# Tuning a minibinder against an ImmA/IrrE metallo-endopeptidase

The starting design is a 65-residue minibinder that lays its single strand along a strand of its target, an ImmA/IrrE family metallo-endopeptidase from Lentilactobacillus. All structures and binding outcomes here come from a model, and none has been measured.

Target sequence: MDDLATELLNYAFDMGISVVLTNKLQSDTPPLADIDKNRIVINLNWYRPRQIPLQICHEIAHIKHHDQNVHVLAFSSIFSNPKDELSANTAAIKMLIPRFFDDVEPEDINAQDFMDYFDIPSHLYKIVVEEIHKYVEKHY

Starting design: MISKEELEKKGLDFLLKEAVKKEDSSFLYLSPKTETKEEREEQFEGFASGKASKKIIEQLKKALQ

Computed backbone of the complex, before any changes:
Amino acid sequence: MDDLATELLNYAFDMGISVVLTNKLQSDTPPLADIDKNRIVINLNWYRPRQIPLQICHEIAHIKHHDQNVHVLAFSSIFSNPKDELSANTAAIKMLIPRFFDDVEPEDINAQDFMDYFDIPSHLYKIVVEEIHKYVEKHY
Amino acid sequence: MISKEELEKKGLDFLLKEAVKKEDSSFLYLSPKTETKEEREEQFEGFASGKASKKIIEQLKKALQ
């Protein structure tokens, strides 16, 4: 099983993270990281389903970083700790970039293709560009 | 459907215990208790072919294709 679902679940499991998958949450109920129980909850009814890979990586990053101000509300609150959210978004983007560009020639690497594929919120554009540049420098 | 406020009020542990008690296939809990990647893949395939979790696994695979 070499699909993205298997890769992301195995990444979580290698870090000792349990994953709760559910379709019982409202379409606008955000995912969460339960740091005390070392687990994440993923809303399969999320109204922008292509964002779910980013959400998985984002919640894993909160567990990995031990972000103490991330309780139930990590993805949805504009008043959550901005540094923790920026760090989690950066880590999530870093995780997805190599999986998306694995067999892509350097001249074909494009930030908008990545953002369209994963439905990445537009305010993260600068982070995506910065992380793609780092990826290209490291691998080419 | 469970809102963010309801989830915070009832707590995840309560909802998971009720789902197991009622055999509610709308929640799937995946644990990293297996020791090898092959065993974890077999666990995932077991859940995908399981009676209670097939829809959830199909939704996940569709979202992450």

Binder L28 and L30 form backbone hydrogen bonds with target L21 and V19. On one side of this pairing, the binder's opening loop runs along target K24 to Q26, and binder D13 forms salt bridges with target K37 and R39. Beyond the strand, binder P32 and R40 rest against target F13, while the last helix reaches target L44 and I52. Every change below is to the binder, and each variant is built on and compared with the running best, initially this design.

1. What does I2F + L7F + E41D do, spread across the opening loop and the first and third helices? Result: it outperforms the start in silico by a wide margin and becomes the running best. Where L7 touched only target L32, the larger F7 also reaches L25, T29 and L73, plausibly covering this mostly hydrophobic patch better. F2 keeps the backbone bonds to target K24 and Q26 but loses L25. E41 only grazed target T6, and D41 has no stable partner. The binder also shifts, with Y29 gaining a hydrogen bond to target R39 and R40 losing its salt bridge to target D14, so no single change can take the credit.

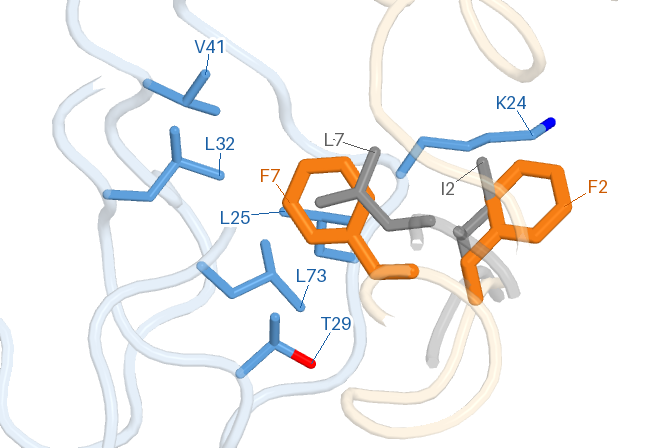
I2F and L7F near target K24, L25, T29, L32 and L73, with old side chains in gray, new ones in orange and target residues in blue. The close-ups each come from a single predicted structure, whose polar contacts are dashed; the description keeps to bonds found in a majority of the models.

2. How does A48V, in the third helix, fare? Result: the variant is much less likely to bind, by the model. A48 has no lasting contact with the target, yet with valine there the binder cannot be placed reliably. Contacts do not explain this. A branched side chain that suits helices less well may disturb the binder's own fold.

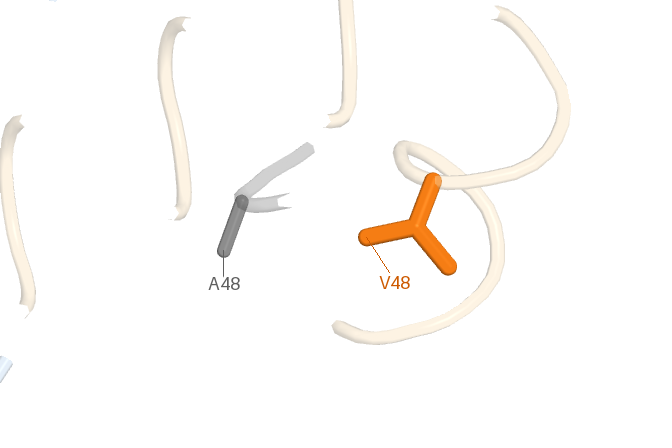
A48V overlaid on the earlier design's pose, with no target residue near enough to draw.

3. What happens with F2I + E35Q + F44E, in two loops and the third helix? Result: it underperforms heavily in silico. I2 recovers contact with target L25, and Q35 gains a hydrogen bond to target S18 that E35 lacked. F44, however, lay against target M1 and L21, and E44 holds on to nothing. Putting a charge on that greasy surface is a plausible cost, though the changes are not separated here.

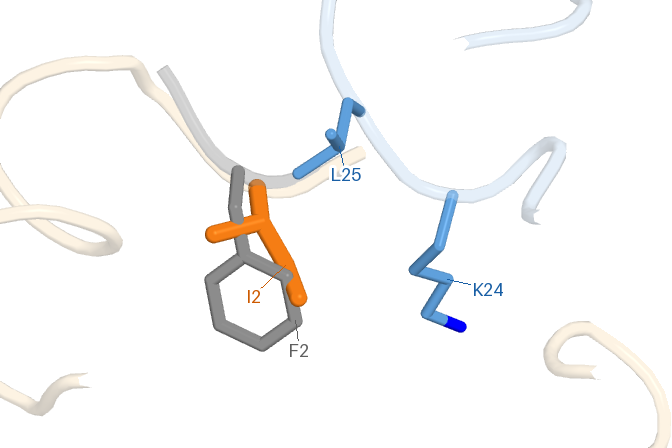
F2I beside target K24 and L25.

4. And F2I + F44E, with E35 left as it is? Result: by the model, this too is far less likely to bind than the running best. Again I2 picks up target L25, while E44 gives up the ring's contacts with target M1 and L21. The drop therefore does not require E35Q. Of the remaining pair, F44E is chemically the stronger suspect.

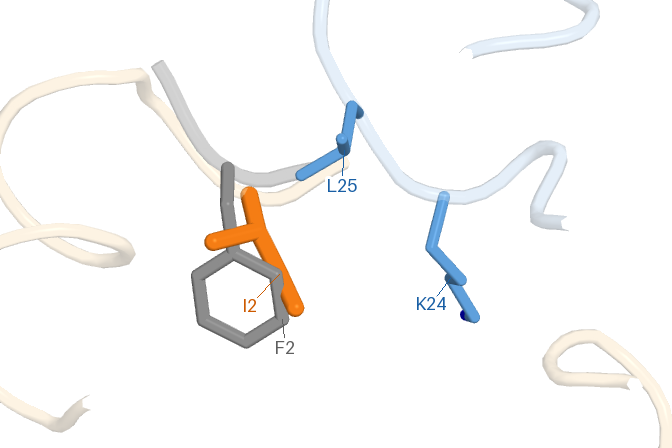
The F2I change, with target K24 and L25 drawn.

5. What comes of S31N, just past the binder's strand? Result: it performs about level in silico, and the running best stays. Serine and asparagine both merely brush target S18. With so little contact, one small polar side chain appears to serve as well as the other.

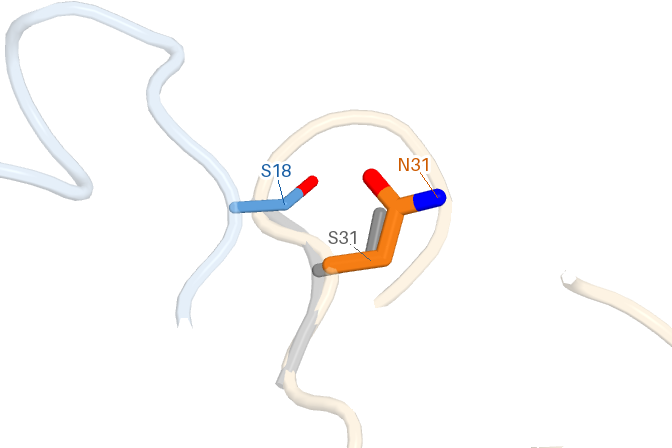
S31N next to target S18.

6. Where does K4M + Y29Q + P32T lead, altering the first helix, the strand and the loop after it? Result: the variant greatly underperforms in silico. In the running best, K4 meets target T29 and P30, Y29 lies across target S18, V20 and R39, and P32 nestles against target F13 and G16 to S18. The variant has no dependable placement, so its contacts are unknown. Losing either tyrosine's broad face or proline's rigid turn could loosen the strand pairing.

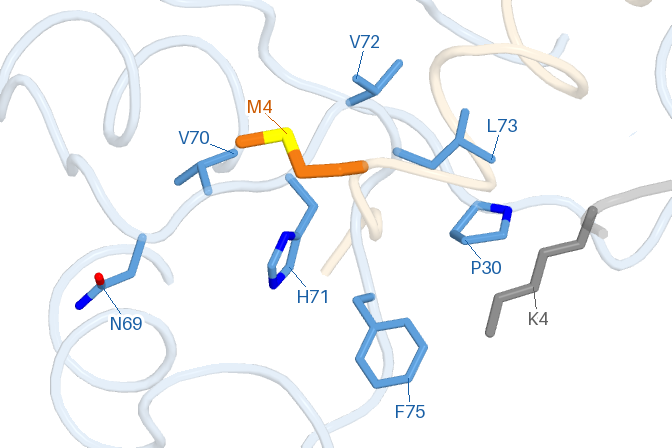
K4M overlaid on the earlier pose, with target P30, V72, L73 and F75 among the residues drawn.

7. How does the second helix take D13Q + L16W? Result: binding becomes much less likely, by the model. D13 pairs with the positive charges of target K37 and R39, and neutral glutamine cannot form those salt bridges. L16 only skims target R39, and tryptophan adds considerable bulk. The model settles on no clear arrangement, leaving lost charge pairing and crowding both possible.

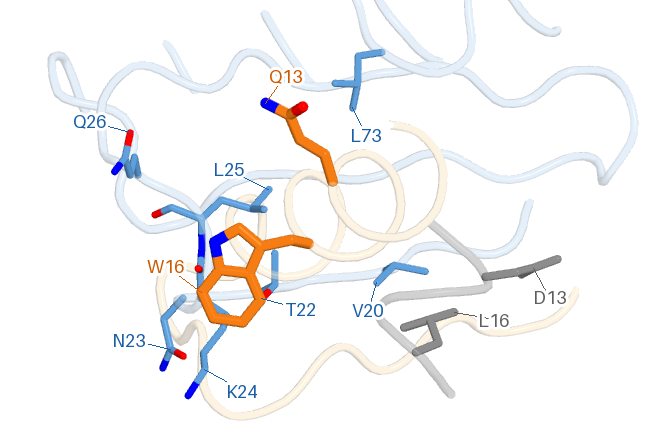
D13Q and L16W superimposed on the earlier pose, with target V20, T22 to Q26 and L73.

8. What about P32Y + K37L + F47Y, in the loop after the strand and the third helix? Result: in silico, it underperforms by a long way. Before the changes, P32 fits beside target F13 and G16, F47 touches target L44, and binder K37 has no regular partner. Afterward the binder's position is uncertain. This is another variant lacking the proline, which suggests that it matters, although the other changes could also be responsible.

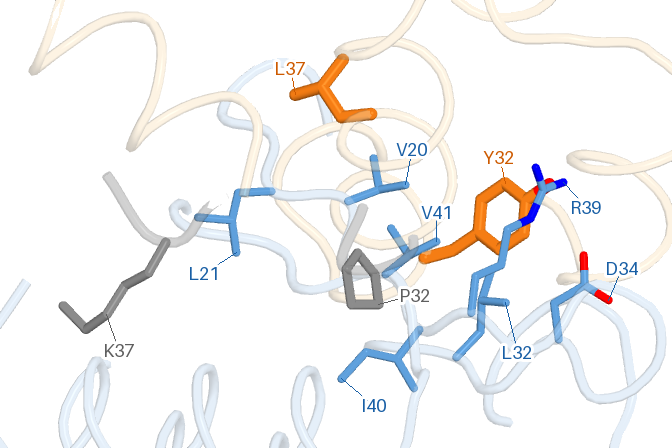
P32Y and K37L laid over the earlier pose, with target residues including V20, L21, L32 and R39.

9. What is the effect of F7M + S26Q + P32L, in the first helix and at both ends of the strand? Result: the model rates it far less likely to bind. The changes remove the ring lying on target L25, T29, L32 and L73, enlarge a serine tucked against target T22 and K24, and replace the proline by target F13. No trustworthy pose emerges. Leucine is hydrophobic but does not constrain the backbone as proline does, so loop shape may be part of the cause.

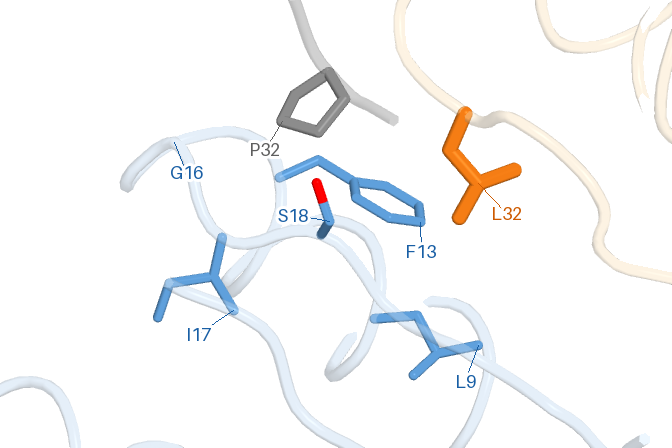
P32L on the earlier pose, near target L9, F13, G16, I17 and S18.

10. How does F2L + P32L + R40F compare, with two loop changes and one in the third helix? Result: it sharply underperforms the running best in silico. F2 sat against target K24, while P32 and R40 both leaned on target F13. Hydrophobic replacements might seem suited to that ring, but the model cannot dock this variant with confidence. Every P32 replacement has come with other changes, so the case for proline remains circumstantial.

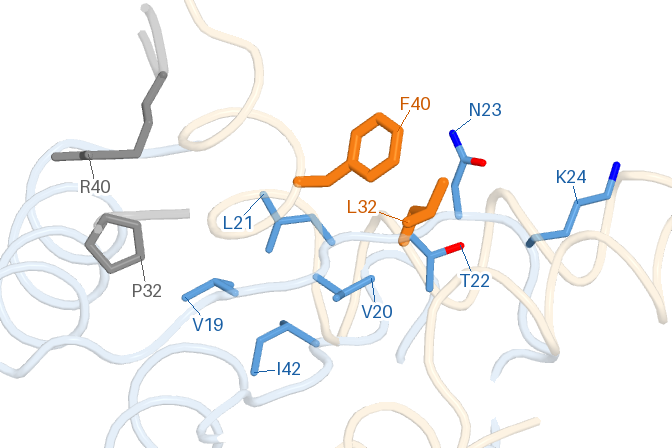
P32L and R40F overlaid on the earlier pose, with target V19 to K24 and I42.

11. What does pairing the loop changes F2I + S31N bring? Result: the variant is more likely to bind, by the model, and becomes the running best. I2 retains the backbone bonds to target K24 and Q26 and adds contact with L25, while N31 still only grazes target S18. Since S31N alone made little difference, isoleucine's fit against that leucine is the likelier source of the gain. This also points more firmly to F44E as the problem in variants 3 and 4.

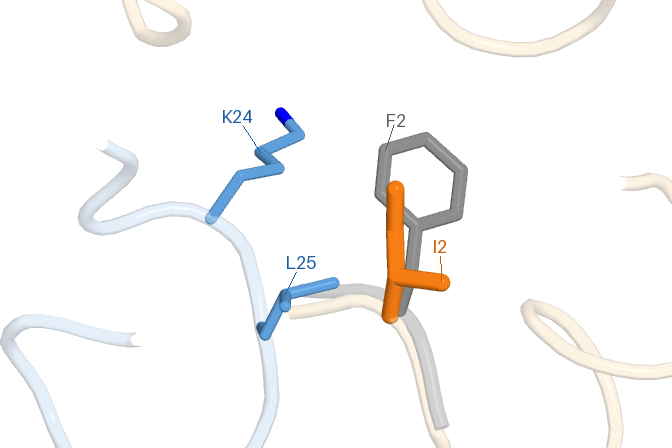
F2I shown with target K24 and L25.

12. What follows from E8M + L28Y + R40L, in the first helix, the strand and the third helix? Result: it underperforms in silico by a large margin. Y28 keeps the backbone bond to target L21 but loses leucine's packing against it, and neighboring Y29 loses its hydrogen bond to target R39. M8 touches target V72 in place of F75 and S76, and L40 adds target L9 and N10 to its F13 contact. A poorer fit in the central strand may outweigh the added packing elsewhere.

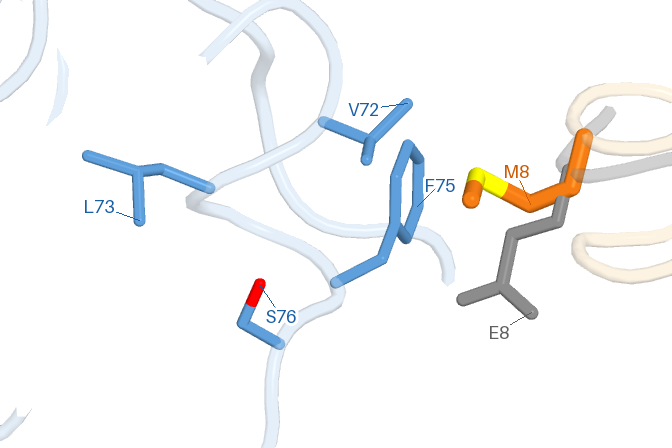
E8M near target V72, L73, F75 and S76.

13. How does E35M play out, in the loop before the third helix? Result: it outperforms the running best in silico and takes its place. E35 had no consistent partner, whereas M35 rests on target F13, and a flexible nonpolar side chain is a natural match for an aromatic ring. Binder K37 also gains a salt bridge to target D14, and L12 and L30 gain packing on target V20 and V19, though Y29 loses target S18. This single change earns the credit, perhaps partly through those adjustments.

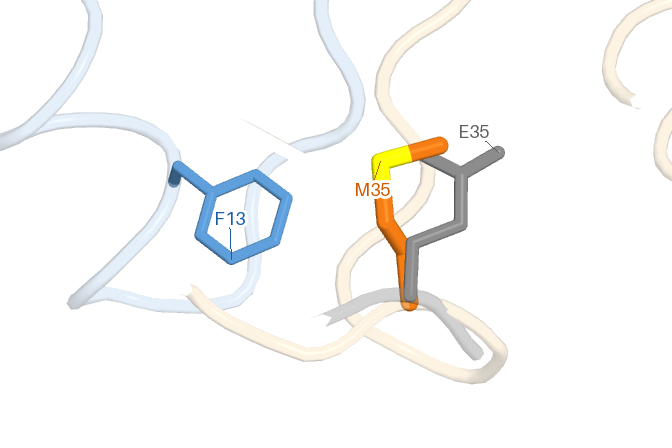
E35M beside target F13.

14. What does the model make of L30F + R40T, in the strand and the third helix? Result: it finds the variant much less likely to bind. F30 preserves the backbone bond to target V19 but trades contact with F13 for L9. In the running best, R40 hydrogen-bonds to target N10 and forms a salt bridge with D14, while the short, neutral T40 keeps only the contact with target F13. Either the lost polar bonds or the altered strand packing could account for the drop.

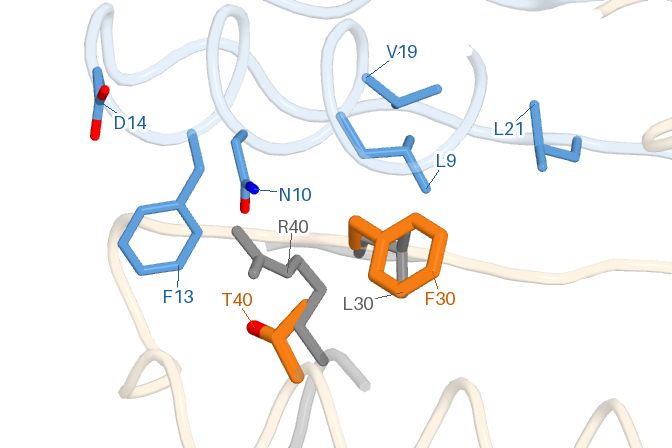
L30F and R40T among target L9, N10, F13, D14, V19 and L21.

15. Where does S25P + S26N + R40A land, changing the loop before the strand and the third helix? Result: it strongly underperforms in silico. Position 25 has no firm target contact either way, and N26 keeps serine's backbone bonds while adding a hydrogen bond and packing with target N23. A40 still touches target F13 but loses N10 and D14. That loss, shared with the previous variant, suggests that arginine's reach and charge matter, although P25 might also strain the loop.

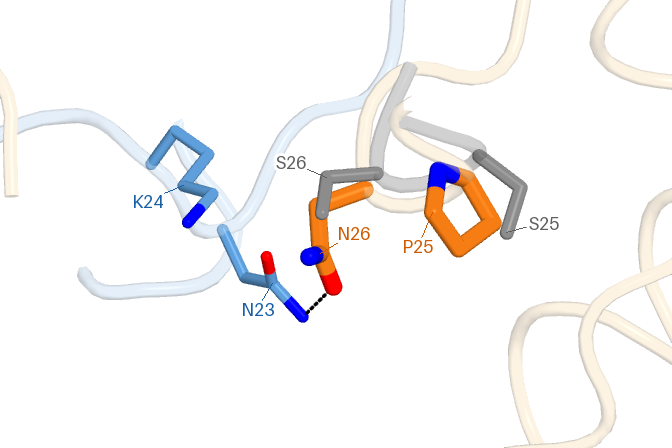
S26N and S25P near target N23 and K24.

16. What happens under I2T + F7Y + F27E, in the opening loop, the first helix and the strand? Result: by the model, binding is far less likely. I2 and F7 both cover target L25, F7 also meets target T29 and L32, and F27 lies on target T22 and K24. Each replacement is more polar, and no reliable complex is predicted. Weakened hydrophobic packing is a reasonable reading, but the blame cannot be divided.

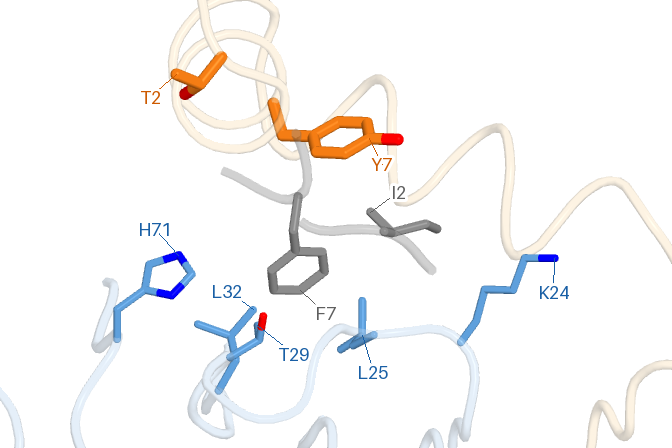
F7Y and I2T overlaid on the earlier pose, with target K24, L25, T29, L32 and H71.

The best design overall is variant 13, which far outperforms the start in silico and has a confidently predicted interface. It carries L7F + S31N + E35M + E41D, with position 2 back at isoleucine.

Final design: MISKEEFEKKGLDFLLKEAVKKEDSSFLYLNPKTMTKEERDEQFEGFASGKASKKIIEQLKKALQ

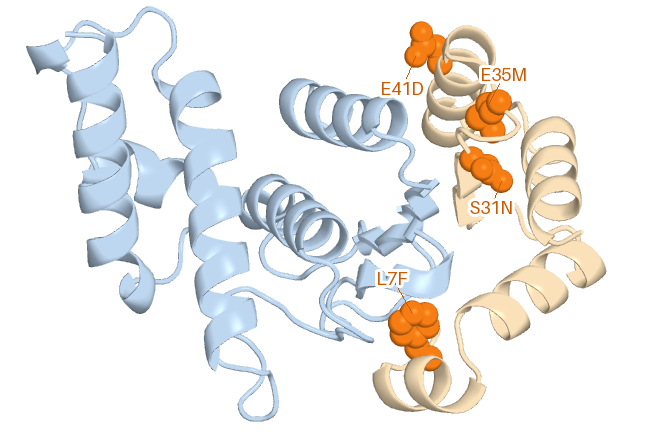
The whole final complex, with the target in pale blue, the binder in pale orange and the side chains that differ from the start as orange spheres.

So what does this target want? The predictions favor a binder strand paired with target V19 and L21, with leucines at binder positions 28 and 30 and aromatic rings at 27 and 29. Around it they favor nonpolar cover: I2 and F7 on target L25, P32 and M35 on target F13, and F44 and F47 near target L21. Complementary charges complete the modelled interface, with binder D13 facing target K37 and R39, and binder K37 and R40 facing target D14. The last helix no longer features among the final contacts.

The predictions disfavor making those nonpolar positions polar or charged, enlarging the strand's leucines, and replacing D13, P32 or R40, though all of these lessons rest on combined changes. The clearest single-change evidence favors methionine over glutamate at 35 and alanine over valine at 48, where even a residue with no stable target contact has a large effect on predicted binding.